The target is a type II toxin-antitoxin system RelE/ParE family toxin from bacteria.

Target sequence: MPLNYLKSYDRLFRKLTSPQQENAVKAIDALIEFINTGKKPQGLGLKKVRSDYWEIRLSVKNRIIFEFKSDIINFAFVGSHNEVKKFLKGKD

Starting nanobody, numbered sequentially along the chain: QLQLVESGGGLVQAGGSLRLSCTASGRTILMGWFRQGPGKEREFVALIQSDGRGTYYADSVKGRFTISRDNAKNTLYLQMNSLKSEDTAVYYCAAFGSSDDDDEVQLYWGKGTRVTVSS

This is the structural model for those sequences.
């Protein structure tokens, strides 16, 4: 699975606490396992939120946003629900 | 509930080709094929977004298999070329649809179609 981490994601990831960073890695691993096996892990929270953008759950309050396009997953954003809404506002 | 009906499996010689079909009874966001070989766990084969925005293939089938769909018929296809004995498996159609309550993706499976590749 070709994965790409955009600069926007890397910048936001670095601002996360160490436990949040670990949870982000686990959430991404769970997404990849789901795609590779078809077995949906508990709490993944996968949703399509725009034409090219998808969301998975990091925690109760935080989400990871990725773009799935041309056989590549591009991780684009990590943040709170409200921050995600702002990020997505121009992505129609 | 979303229903998936596969067809097109059978016995084929190594190097041959088969085309699998899967018809869905309702809306999907993402569809794909998985397979389970003898004594193995189910594994991913190919995936296609329902809006045509992308496909993804397992490395073991890239270049040999082609996933496509006909949205008018709500039908998913897998064209399998250059078949190898390692491709012998039950092939399952899978569909990823949103739930009614929270738009979270749910996973639906077909019954499977058997493909046997003889050496």
């Amino acid at each position: 699975m070709p994965l790409n981490y955009l600069k926007s994601y890397d910048r936001l990831f670095r601002k996360l606490t160490s436990p949040q960073q670990e949870n982000a890695v686990k959430a991404i691993d769970a997404l990849i396992e789901f795609i590779n096996t078809g077995k949906k892990p508990q709490g993944l929270g996968l949703k399509k939120v725009r034409s090219d953008y998808w969301e998975i759950r990091l925690s109760v309050k935080n989400r990871i946003i990725f773009e799935f396009k041309s056989d590549i997953i591009n991780f684009a954003f990590v943040g709170s629900h409200n921050e995600v809404k702002k990020f997505l506002k121009g992505k129609d | 509930q979303l229903q998936l009906v596969e067809s097109g499996g059978g016995l084929v010689q190594a190097g041959g080709s088969l085309r699998l079909s899967c018809t869905a009874s309702g809306r999907t966001i993402l569809m794909g094929w998985f397979r389970q070989g003898p004594g193995k766990e189910r594994e991913f084969v190919a995936l296609i977004q329902s809006d045509g925005r992308g496909t993804y293939y397992a490395d073991s089938v890239k270049g040999r298999f082609t996933i496509s769909r006909d949205n008018a018929k709500n039908t998913l296809y897998l064209q399998m070329n250059s078949l190898k004995s390692e491709d012998t498996a039950v092939y399952y159609c899978a569909a990823f649809g949103s739930s009614d309550d929270d738009d979270e993706v749910q996973l639906y499976w077909g019954k499977g179609t058997r493909v046997t590749v003889s050496s």

All structures and binding outcomes here are computed predictions, not measurements.

Q: How does a mutant with L30F and S98A compare with the starting nanobody?

A: It ranks lower. The mutations add an aromatic ring and remove a hydroxyl, but neither design has a reliable placement on the target, so contacts cannot explain the drop.

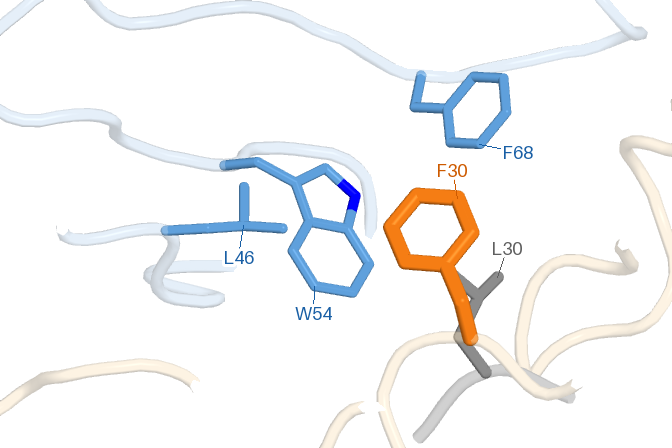
L30F with target L46, W54 and F68, showing the old side chain in gray, the new in orange and target residues in blue. In every panel, a dashed line is a polar contact in that particular model; the text goes by what most predictions agree on, which may be fewer bonds.

Q: What happens when the starting design takes G54F and D103Y?

A: The mutant ranks lower. Large aromatics replace a flexible glycine and a charged aspartate, and the binding mode stays uncertain. Neither mutation can be blamed alone.

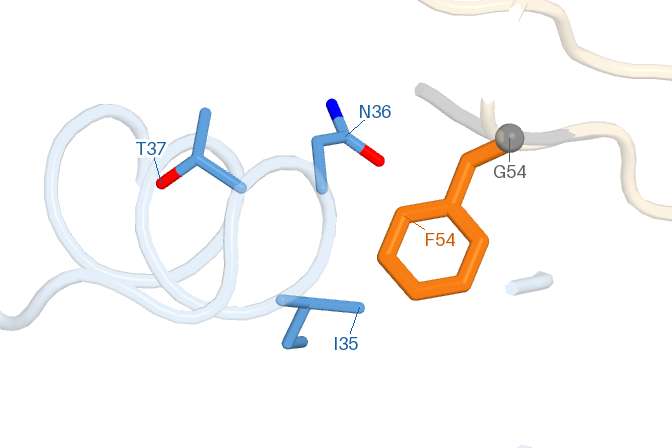
G54F with target I35, N36 and T37, the old binder laid onto the new pose.

Q: How does Q49V fare?

A: It ranks lower than the start. Valine is shorter than glutamine and lacks its hydrogen-bonding amide, but there are no dependable contacts to interpret.

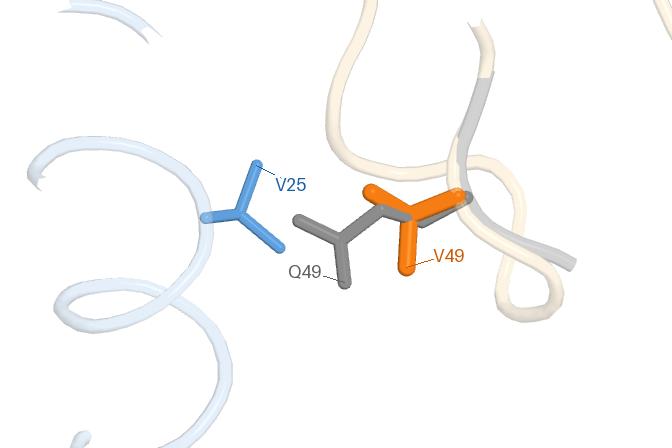
Q49V with target V25, the old binder overlaid on the new pose.

Q: What does D51Q do?

A: Removing this negative charge makes the design rank lower. Its position on the target remains unresolved, as does the reason.

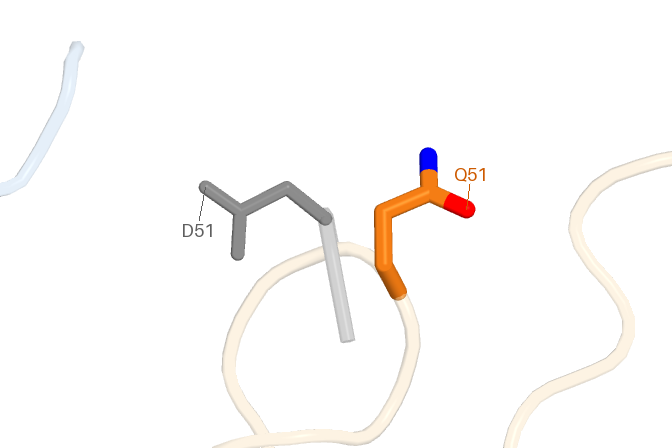
D51Q, with the old binder overlaid on the new pose and no target residue near enough to draw.

Q: Where does Y56E rank?

A: Lower, so the start remains the best design so far. An acid replaces an aromatic ring, again without a trustworthy model of the interface.

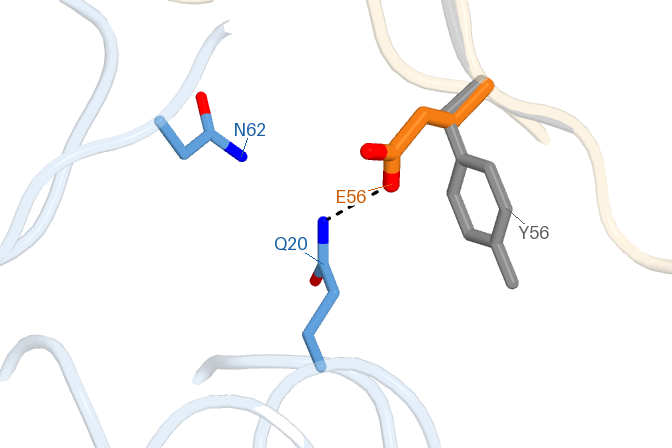
Y56E with target Q20 and N62, the old binder superimposed on the new pose.

Q: What is the effect of L107V?

A: This mutant ranks higher and becomes the best design so far. The nanobody now has a credible placement, with its V107 resting against target F34 and K40. The shorter hydrophobic side chain may fit there more easily, though leucine has no reliable contacts for comparison.

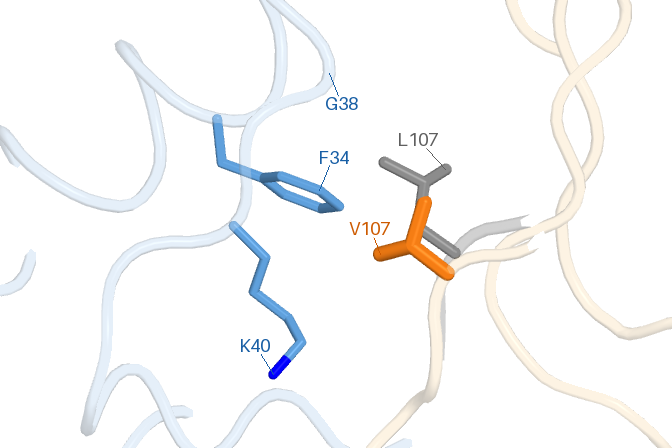
L107V with target F34, G38 and K40.

Q: With V107 in place, how does S50V fare?

A: It ranks higher and is kept. Serine only grazes target K48, and valine makes no lasting target contact. Elsewhere, binder D51 is no longer close to the like-charged target D52. Relief of that repulsion may outweigh losing the backbone hydrogen bond from binder T55 to target S70 and the packing of binder V107 against target K40.

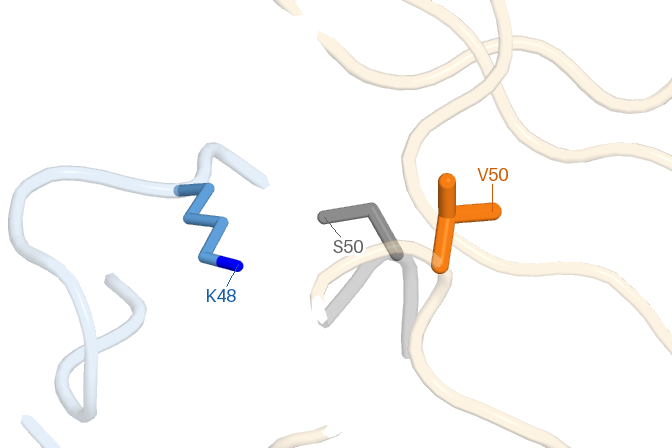
S50V with target K48.

Q: What comes of pairing Q49M with R53L?

A: The pair ranks lower and is dropped. Binder Q49 lies against target F68 and hydrogen-bonds to its backbone, whereas methionine touches target W54 and F68 without that bond. Binder R53 has a salt bridge to target D52 and a backbone hydrogen bond with target S70, while leucine merely brushes both.

A backbone bond forms between binder D102 and target K48, and another breaks between binder F44 and target N36. The lost polar contacts probably matter, but the mutations' effects cannot be separated.

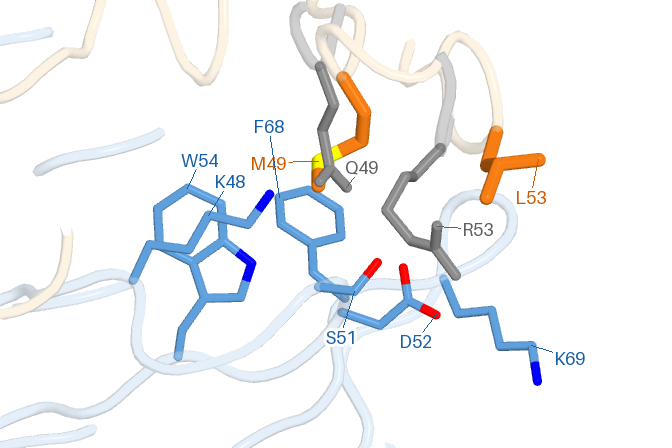
R53L and Q49M with target K48, S51, D52, W54, F68 and K69.

Q: How does G54I compare with the best design so far?

A: It ranks far lower. Glycine just reaches target S70, and isoleucine skims target F68, K69, S70 and D71 without settling against any. Binder I29 gains contact with target K48, but a bulky, branched side chain seems to suit position 54 poorly.

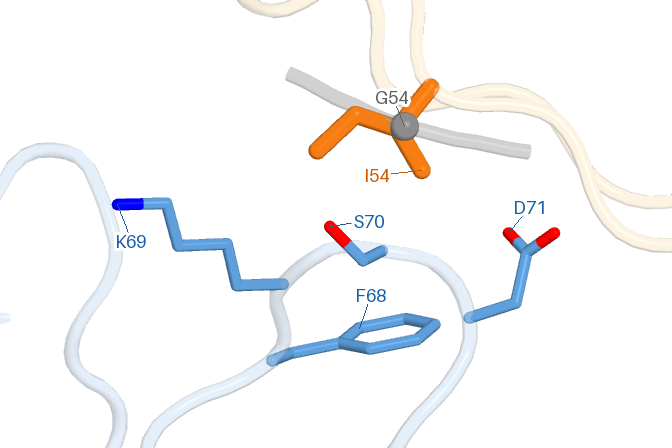
G54I with target F68, K69, S70 and D71.

Q: What does I29L change?

A: The design ranks higher, and L29 is carried forward. Isoleucine contacts target W54, while leucine reaches target K48 too, and binder R53 gains packing against target D52. Shifting the branch point may let the side chain meet both the tryptophan ring and the lysine's hydrocarbon stem.

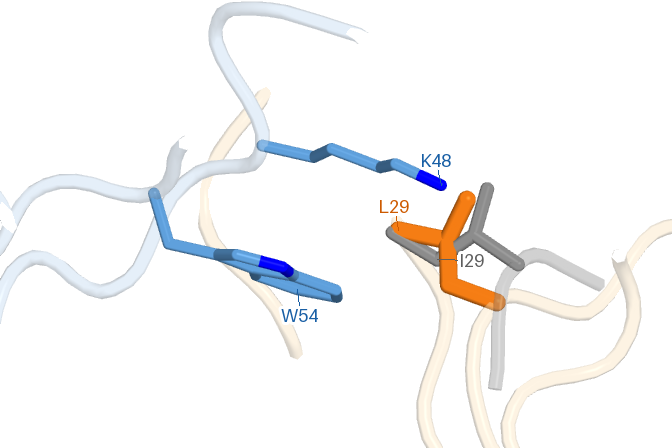
I29L with target K48 and W54.

Q: How does a mutant carrying Y56D and V105K do?

A: It ranks far lower and loses its well-defined placement. Beforehand, binder Y56 sits against target M1, F68 and D71, while binder V105 contacts target F34 and L46 and shares a backbone hydrogen bond with the latter. Charges probably suit these largely hydrophobic patches poorly, although either mutation could dominate.

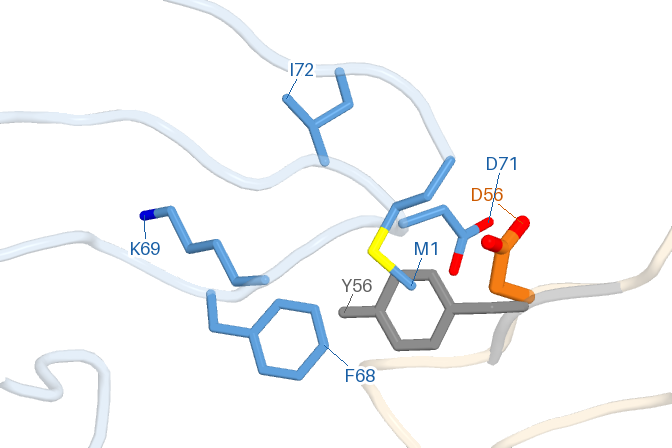
Y56D with target M1, F68, K69, D71 and I72, the mutant laid onto the earlier design's pose.

Q: What follows from D103G together with Q106E?

A: The mutant ranks higher, and both mutations stay. Binder Q106 hardly meets target K40, but glutamate forms a salt bridge with it. Binder D103 packs against target K47, whereas glycine only skims target L46 and K47.

Nearby, binder D102 gains a backbone hydrogen bond to target K47, and binder V105 gains one to target K40. Binder E104 adds packing against target K47 but loses its bond to the backbone of target G45. Charge pairing and a more flexible loop may both contribute.

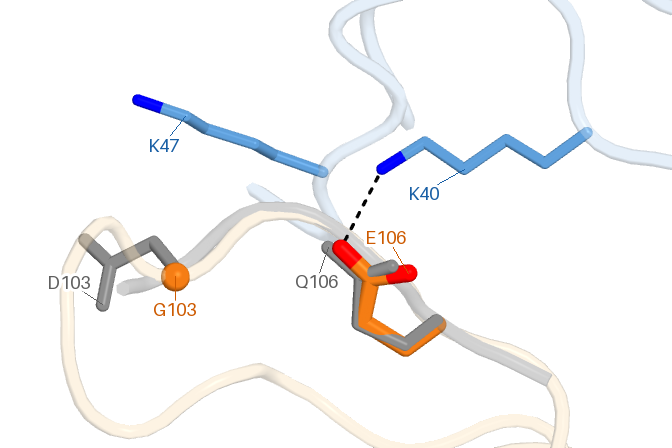
D103G and Q106E with target K40 and K47.

Q: Where does Q49I land?

A: It ranks about the same and is not kept. Isoleucine retains glutamine's packing against target F68 and adds target K69, but gives up the hydrogen bond to the F68 backbone. Binder V107 gains contact with target G38. Binder R53 escapes the like charge of target K48 but loses its hydrogen bonding to target S51. These changes appear to cancel.

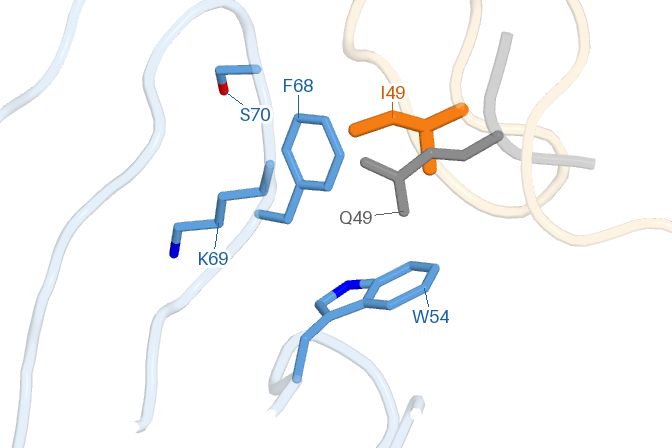
Q49I with target W54, F68, K69 and S70.

Q: What if Q49I comes with L30M?

A: Together they rank higher, giving a new best design so far. Binder M30 contacts target W54 and F68, as leucine does, and binder I49 touches F68 without glutamine's hydrogen bond. Binder T55 regains its backbone bond with target S70, and binder Y56 now packs against target I72 and bonds to its backbone. Binder R53 changes as in the previous mutant.

Since Q49I alone ranks level, L30M appears to make the difference, at least alongside I49. Flexible methionine may let the neighboring residues settle closer to the target.

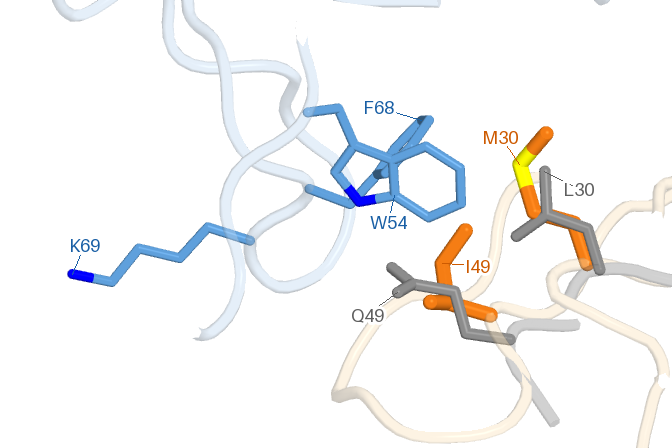
L30M and Q49I with target W54, F68 and K69.

Q: How does E106D fare?

A: The ranking hardly moves, so E106 stays. Aspartate preserves the salt bridge to target K40 but loses glutamate's packing against it, suggesting that charge matters more than length here.

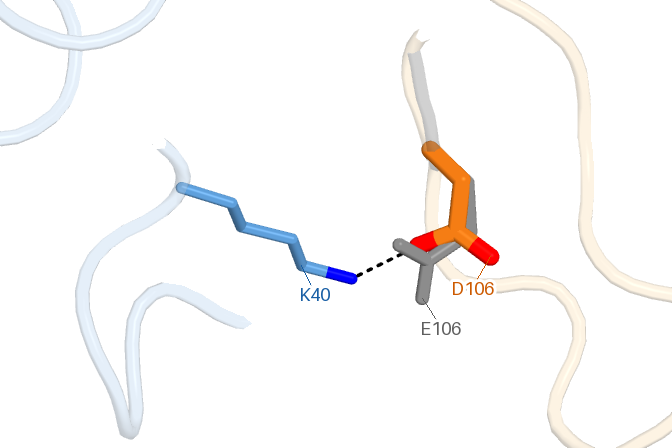
E106D with target K40.

Q: What is the result of D51E?

A: It ranks about level and is set aside. Aspartate only brushes target K48, while the longer glutamate forms a salt bridge with it. Binder R53 loses its backbone hydrogen bond with target S70, which may offset the gain.

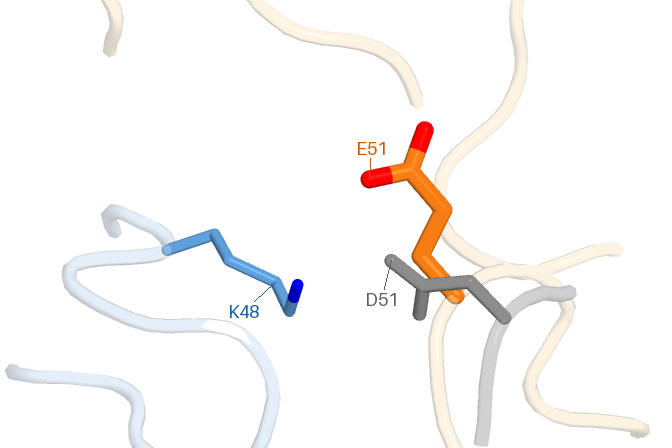
D51E with target K48.

Q: What does G54A do?

A: It leaves the rank essentially unchanged, and G54 remains. Alanine turns glycine's slight touch on target S70 into packing against target F68 and S70, and binder Y56 gains contact with target I73. However, the backbone bond between binder R53 and target S70 is lost. There seems to be room for a methyl group here, unlike isoleucine's bulk.

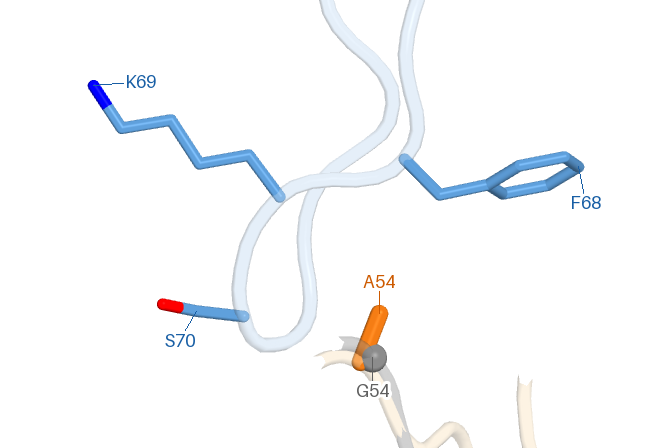
G54A with target F68, K69 and S70.

The best design overall carries I29L, L30M, Q49I, S50V, D103G, Q106E and L107V. It ranks far higher than the start and has a confidently predicted interface.

Final sequence: QLQLVESGGGLVQAGGSLRLSCTASGRTLMMGWFRQGPGKEREFVALIIVDGRGTYYADSVKGRFTISRDNAKNTLYLQMNSLKSEDTAVYYCAAFGSSDDDGEVEVYWGKGTRVTVSS

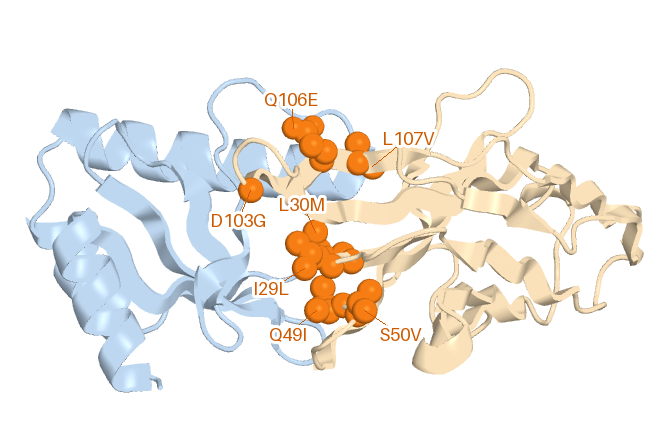
The final complex, with the target pale blue, the binder pale orange and side chains that differ from the start as orange spheres.

Against this target, the predictions favor hydrophobic side chains over its exposed aromatics. Binder L29, M30 and I49 cover the patch around target W54 and F68, though glutamine ranks about as well at 49 when compared directly. Binder Y56 extends that coverage to target M1, D71 and I72. Around target F34, the modelled interface uses binder F96, V105 and V107, with valine preferred to leucine at 107.

They also favor an acidic side chain of either length at binder 106, facing target K40, which pairs with binder E104 as well. Backbone hydrogen bonds tie binder R53 and T55 to target S70, and binder V105 to target L46. Valine is preferred to serine at binder 50, and glycine or alanine suits 54.

The predictions argue against bulk at binder 54, placing charges at 56 and 105 together, and replacing Q49 and R53 together with hydrophobic residues. A new salt bridge or extra packing brings no clear predicted gain when the backbone bond between binder R53 and target S70 is lost with it.